The target is a Fido domain-containing protein.

Target sequence: MVSDNIVMKIHKQYLTETNEQILLRHKKRTGEPVYIGIIQKNMDEVLTMINNVGNSGNKEQDLLEITAHILGVITLKQPFLDGNRRTGIIAAGKFLRDNGYDLDIDPEEENSELRSMLRRTKNRMLTLNQEVMGQLSFYISKRMKEHEPRR

Starting minibinder sequence: SQAEIDEAIKQALLAALREAARQATDPEKKRILRALIQKVLDQPEYASDDFADDTPKEFYARIYRIAVEIVQ

Every structure and outcome described here comes from computational prediction rather than measurement.

## Trial 1

In the starting design, loop residue Asp49 forms salt bridges with target Arg85 and Arg86 and rests against Gly83. How does D49S look for binding?

Result: Poor; predicted binding deteriorates, and the starting design remains the current lead. The variant cannot be placed reliably on the target, so its contacts are unknown. This particular design may depend on the aspartate to settle into position.

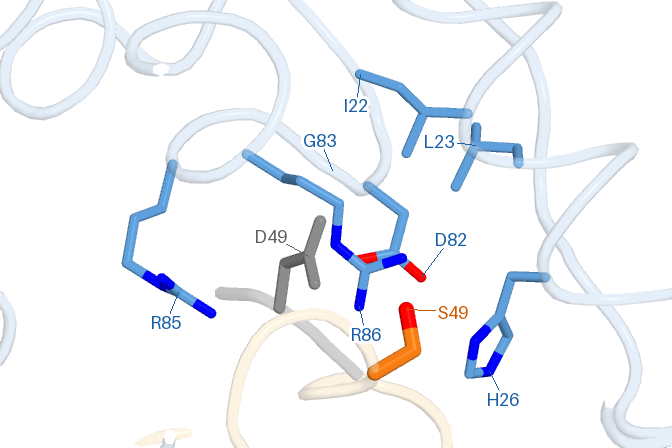
D49S laid onto the earlier pose near target Gly83, Arg85 and Arg86, with the old side chain gray, the new one orange and target residues blue. Each close-up shows one of several predicted models, with close polar atoms joined by dashes; the text follows the consensus of the predictions, so the two can differ.

## Trial 2

Glu69, in binder helix 3, makes a salt bridge with target Arg124. Is E69A a favourable change?

Result: Yes, it is predicted to be favourable, and the variant becomes the current lead. Ala69 only grazes target Ile39, Lys41 and Asn42, while binder Asp49 trades a backbone hydrogen bond to target Arg85 for packing. These contacts do not readily explain the gain.

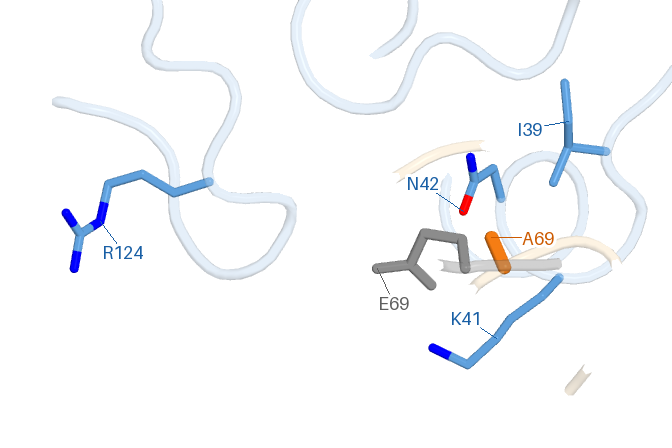
E69A with target Ile39, Lys41, Asn42 and Arg124.

## Trial 3

Ile32, in binder helix 2, sits against target loop residues Gly37 and Leu81. Could I32Y cost the binder some of its grip?

Result: Yes, the modelled grip loosens, and Ile32 stays. No dependable bound arrangement emerges. A bulkier ring with a polar hydroxyl may fit poorly where isoleucine offers compact, nonpolar packing.

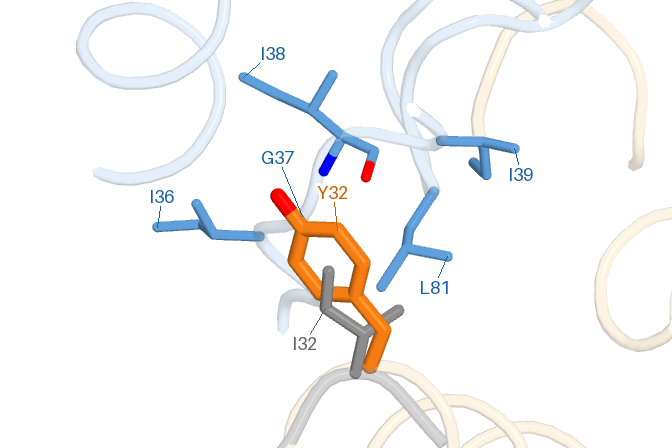
I32Y laid onto the earlier pose, with target Gly37, Ile39 and Leu81.

## Trial 4

Binder loop residue Asp53 lies against target Arg119. How does D53W look for binding?

Result: Unremarkable, with predicted binding about the same, so it is not kept. Despite its size, Trp53 only brushes target Arg119, suggesting there is no pocket here for the ring to fill.

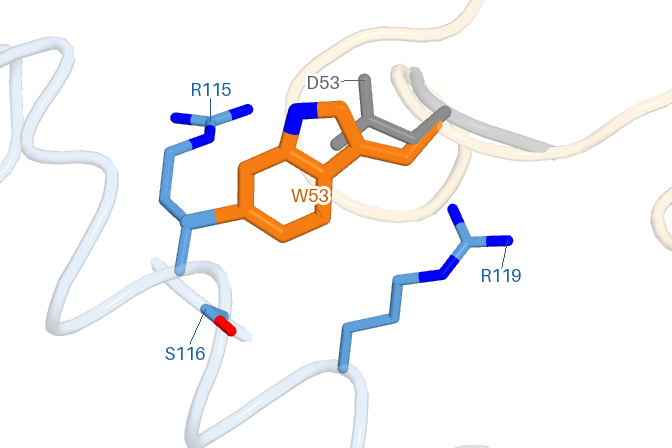
D53W with target Arg115, Ser116 and Arg119.

## Trial 5

Ala3, in binder helix 1, has no lasting contact with the target. Would A3E favour binding?

Result: The prediction is neutral, neither favourable nor harmful, and Ala3 stays. Glu3 does not engage the target either, so its charge is probably too distant to matter.

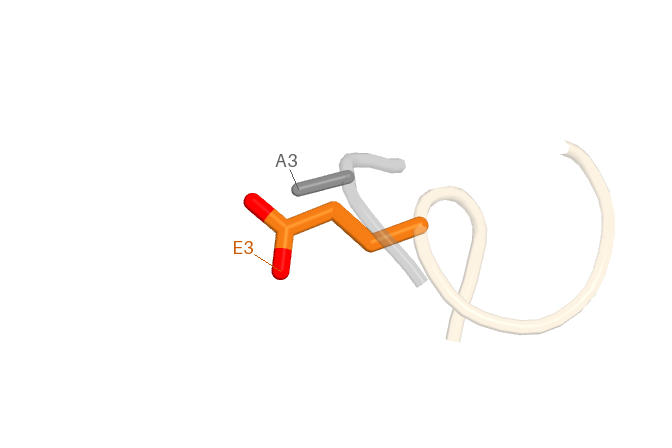
A3E, with no target residue near enough to draw.

## Trial 6

In the current lead, Asp49 packs and forms salt bridges with target Arg85 and Arg86, and hydrogen-bonds to the latter's backbone. Could D49P weaken the binder's hold?

Result: No, the predicted hold stays much as before, and the current lead stands. Pro49 makes only glancing contact with target Glu110. Binder Asp50 leaves target Asn84 and gains a salt bridge to Arg85, while binder Phe51 and Asp54 reach target Lys122 and Asn123, respectively. This rearrangement may offset the lost aspartate.

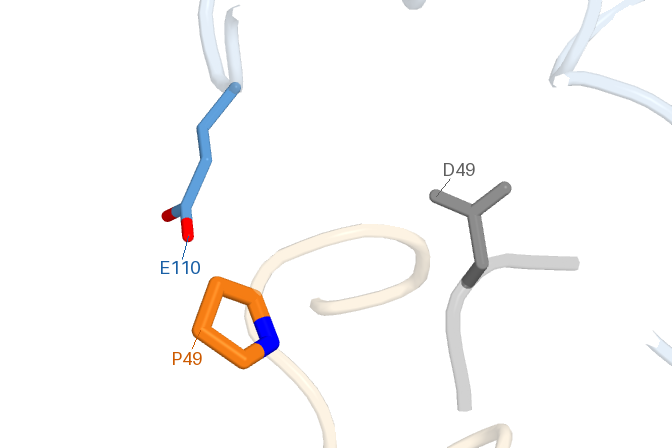
D49P near target Glu110, with the old binder laid onto the new pose.

## Trial 7

Binder Asp49 thus still pairs with target Arg85 and Arg86. What is the outlook for D49W?

Result: Unremarkable; computed binding hardly moves, and the substitution is set aside. Trp49 lies against target Ile22, Leu23, His26 and Arg86. Packing by the broad ring plausibly makes up for the missing salt bridges.

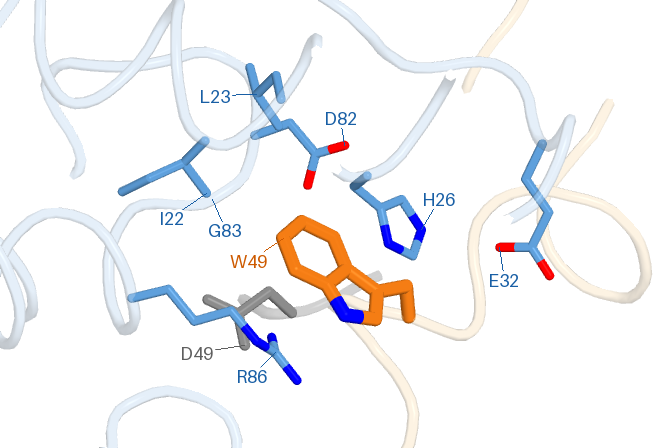
D49W with target Ile22, Leu23, His26 and Arg86, the old binder laid onto the new pose.

## Trial 8

Asp53, in the binder's loop, leans on target Arg119. Is D53I a change for the better?

Result: It is predicted to be neither helpful nor harmful, and Asp53 stays. Ile53 scarcely reaches target Arg119. Binder Asp49 loses its salt bridge to target Arg85, and binder Asp50 its hydrogen bonds to target Gly83 and Asn84. As with tryptophan, a hydrophobic side chain seems to find little to hold here.

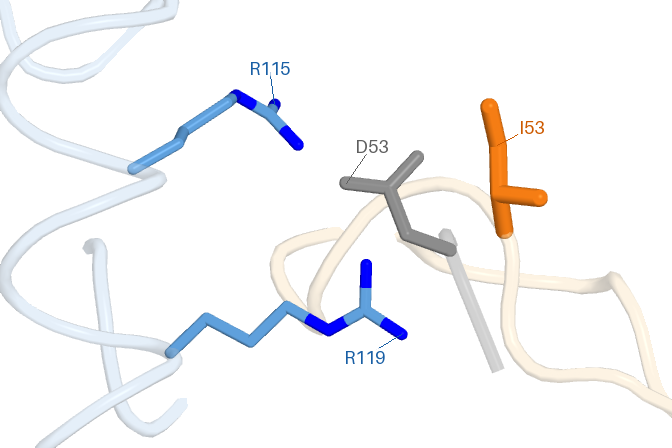
D53I with target Arg115 and Arg119.

## Trial 9

Arg62, in binder helix 3, lightly touches target Gln78 and Asn123. Could R62T cost the binder some grip?

Result: No, the predicted grip tightens, and R62T joins E69A in the current lead. Thr62 hydrogen-bonds to target Asn123. Binder Phe51 meets target Lys122, and binder Asp54 gains a salt bridge to target Arg119 and a hydrogen bond to Asn123. A short, neutral side chain probably suits this positively charged target helix better than a long, positive one.

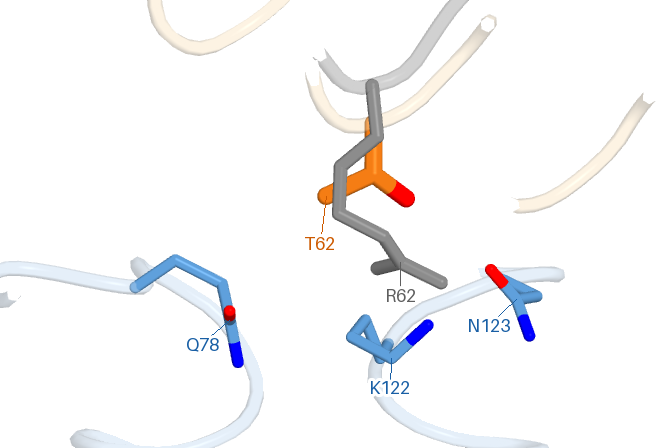
R62T with target Gln78, Lys122 and Asn123.

## Trial 10

Binder Asp49 pairs with target Arg85 and Arg86, and binder Thr62 hydrogen-bonds to target Asn123. How does D49G + T62N look for binding?

Result: Poor; binding is expected to deteriorate, and neither substitution is kept. Gly49 merely skims target Asp82, Arg85, Arg86 and Arg115. Asn62 retains the bond to target Asn123 and rests on Lys122, but binder Arg65 loses its hydrogen bond to the backbone of target Leu76. Lost salt bridges or a floppier loop could contribute, though neither substitution can be blamed alone.

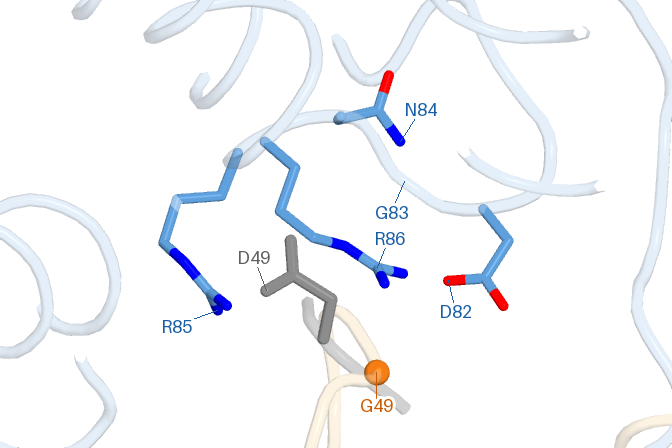
D49G with target Asp82, Arg85 and Arg86.

## Trial 11

The current lead, carrying Ala69 and Thr62, retains the salt bridges from Asp49 to target Arg85 and Arg86. Is D49S favourable in this setting?

Result: It is neutral for predicted binding and is not adopted. Ser49 makes only faint contact with target Asp82. The same substitution hurts the starting design, so the changes in binder helix 3 may have reduced the reliance on Asp49.

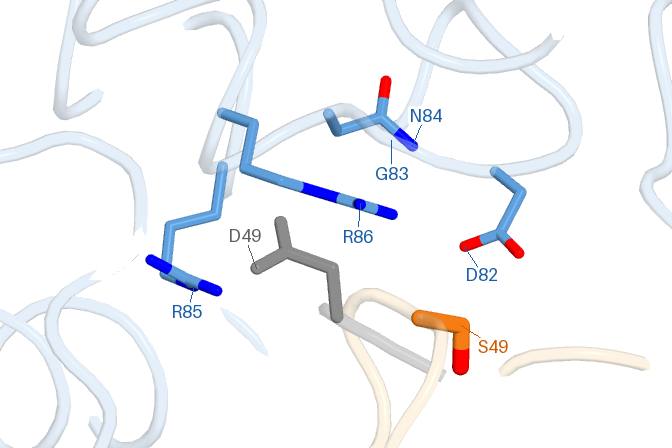
D49S with target Asp82, Arg85 and Arg86.

## Trial 12

Ile70, in binder helix 3, presses against target Ile39. Could I70M loosen the binder's grip?

Result: No, the computed grip stays about the same, and Ile70 remains. Met70 also covers target Ile39, so either nonpolar side chain appears adequate. Binder Thr62 gains a hydrogen bond to target Lys122, while binder Asp42 and Phe51 lose their packing against target Tyr35 and Lys122, respectively.

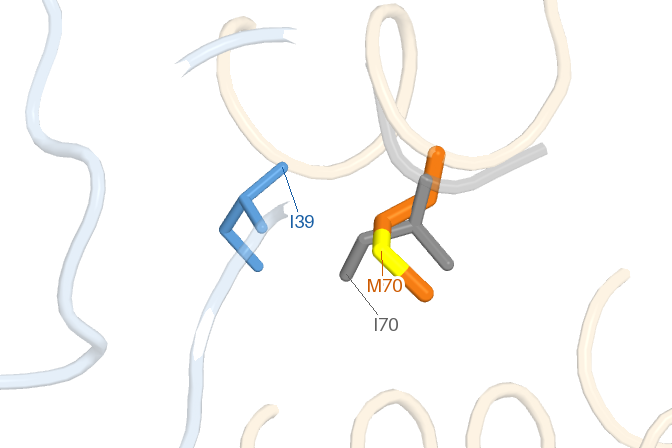
I70M with target Ile39.

## Trial 13

Binder loop residue Ala47 makes no sustained contact with the target. How does A47P look for binding?

Result: Very promising: predicted binding improves greatly, and A47P enters the current lead. Pro47 has no sustained target contact either. Binder Asp49 gains a backbone hydrogen bond to target Arg115 while shedding some contact with Arg85 and Arg86, and binder Asp54 loses its salt bridge to target Arg119. These shifts do not explain so large a gain. Proline restricts the backbone and may hold the loop in a shape suited to the target.

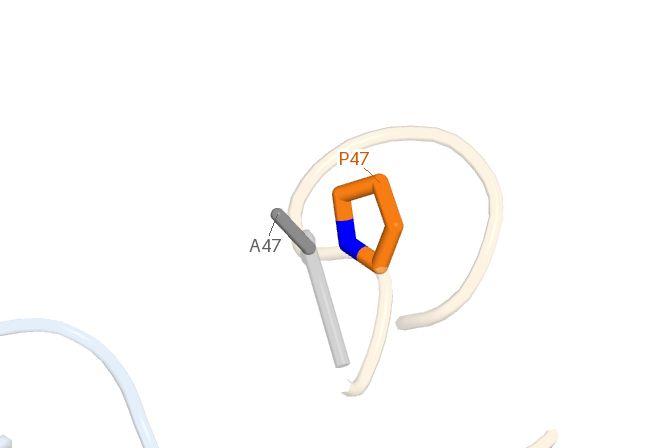
A47P, with no target residue close enough to show.

## Trial 14

Arg65, in binder helix 3, hydrogen-bonds to the backbone of target Leu76 and Lys122. Is R65P a favourable change?

Result: No, it is predicted to be unfavourable, and Arg65 stays. Pro65 has no stable target contact. Despite new contacts elsewhere, binder Lys39 loses its salt bridge to target Asp82, and binder Glu58 and Thr62 lose packing against target Asn123 and Lys122. The cause could be the missing hydrogen bonds, proline's tendency to distort a helix, or both.

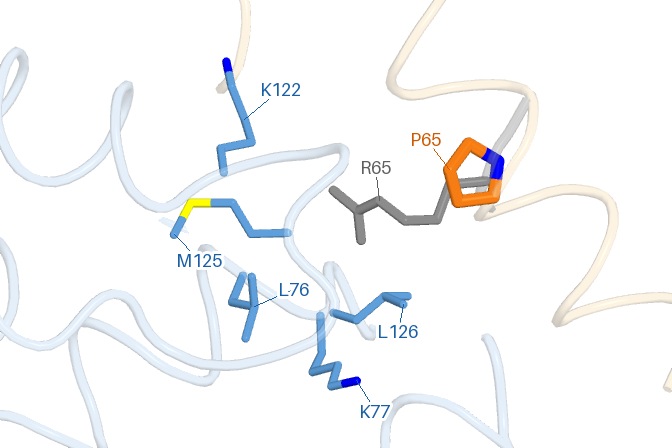
R65P with target Leu76, Lys77 and Lys122.

## Trial 15

Glu58, in binder helix 3, forms a salt bridge with target Arg119 and rests against Asn123. Could E58K cost the binder some of its hold?

Result: Yes, the predicted hold loosens sharply, and Glu58 stays. Lys58 hardly reaches target Asn123. Binder Asp53 picks up a salt bridge to target Arg119, but binder Thr62 and Arg65 lose contacts with target Lys122, and binder Lys39 its salt bridge to target Asp82. Reversing the charge likely turns attraction to this basic helix into repulsion.

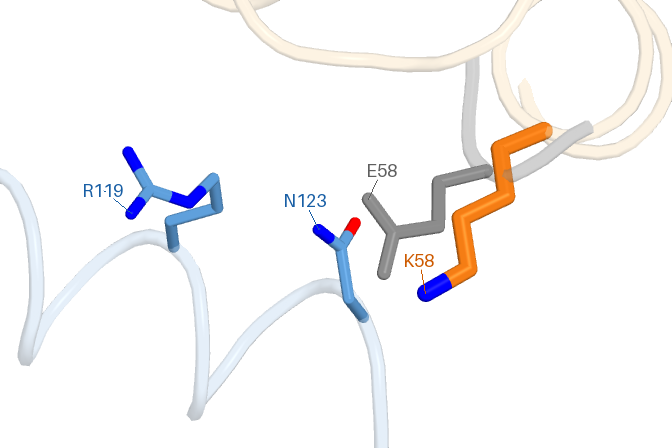
E58K with target Arg119 and Asn123.

## Trial 16

Binder Asp49 now forms salt bridges with target Arg85, Arg86 and Arg115, while Ile66, in binder helix 3, sits against target Ile39 and Gln78. How does D49P + I66M look for binding?

Result: Promising: modelled binding improves, and both substitutions are kept. Pro49 nestles against target His26 and Arg86, and Met66 reaches target Leu81 as well as Ile39 and Gln78. Binder Asp50 shifts contacts from target Asn84 toward Arg85 and Arg86, and binder Lys39 loses its hydrogen bond to the backbone of target Leu81. Broader packing may explain the gain. D49P alone is neutral in an earlier design lacking Pro47, so that trial cannot settle which substitution deserves the credit.

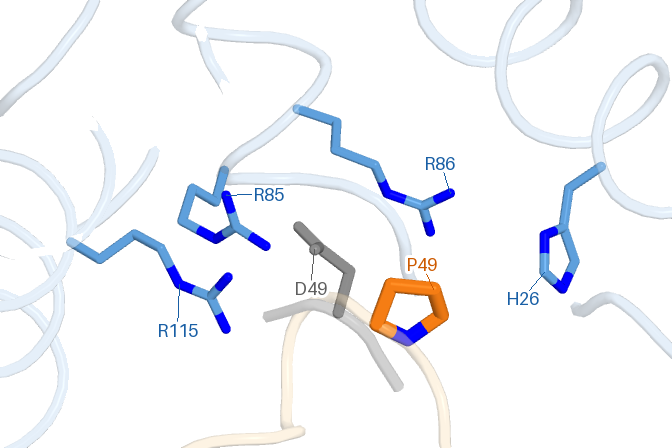
D49P with target His26, Arg85, Arg86 and Arg115.

## What the predictions favour

The best design overall carries A47P + D49P + R62T + I66M + E69A. It has a confidently modelled interface and is predicted to bind far better than the starting design.

Final sequence: SQAEIDEAIKQALLAALREAARQATDPEKKRILRALIQKVLDQPEYPSPDFADDTPKEFYATIYRMAVAIVQ

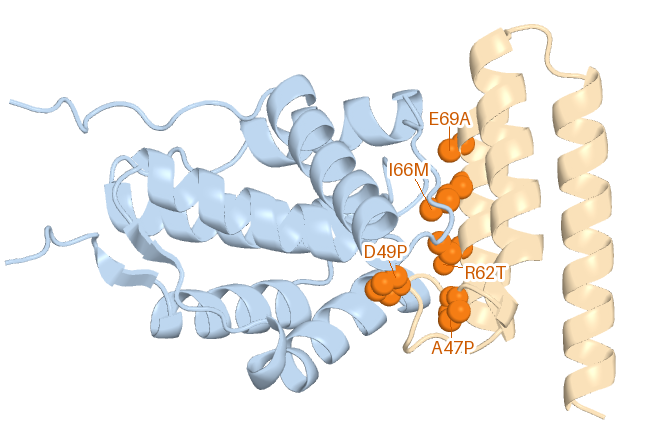
The whole final complex, with the target pale blue, the binder pale orange and side chains that differ from the start as orange spheres.

Against target Ile39 and Leu81, the predictions favour aliphatic side chains, supplied by binder Ile32, Leu36, Met66 and Ile70. Binder Gln38, Lys39 and Asp42 cover target Tyr35, and binder Lys39 pairs with target Asp82, though these positions are not varied.

Along the target helix bearing Arg115, Arg119 and Lys122, they favour acidic or small neutral partners: binder Glu58 above all, with Thr62 and the untested Asp54. Binder Arg65 is an exception, donating a hydrogen bond to the target's backbone.

In the binder's loop, they favour proline at position 47, while Asp50, also untested, holds the backbone of target Asn84 to Arg86. Binder position 53 tolerates varied side chains, as does position 49 in the improved designs.

The predictions argue against a positive charge at binder position 58 or 62, tyrosine at 32, proline within the helix at 65, and glycine at 49 combined with asparagine at 62.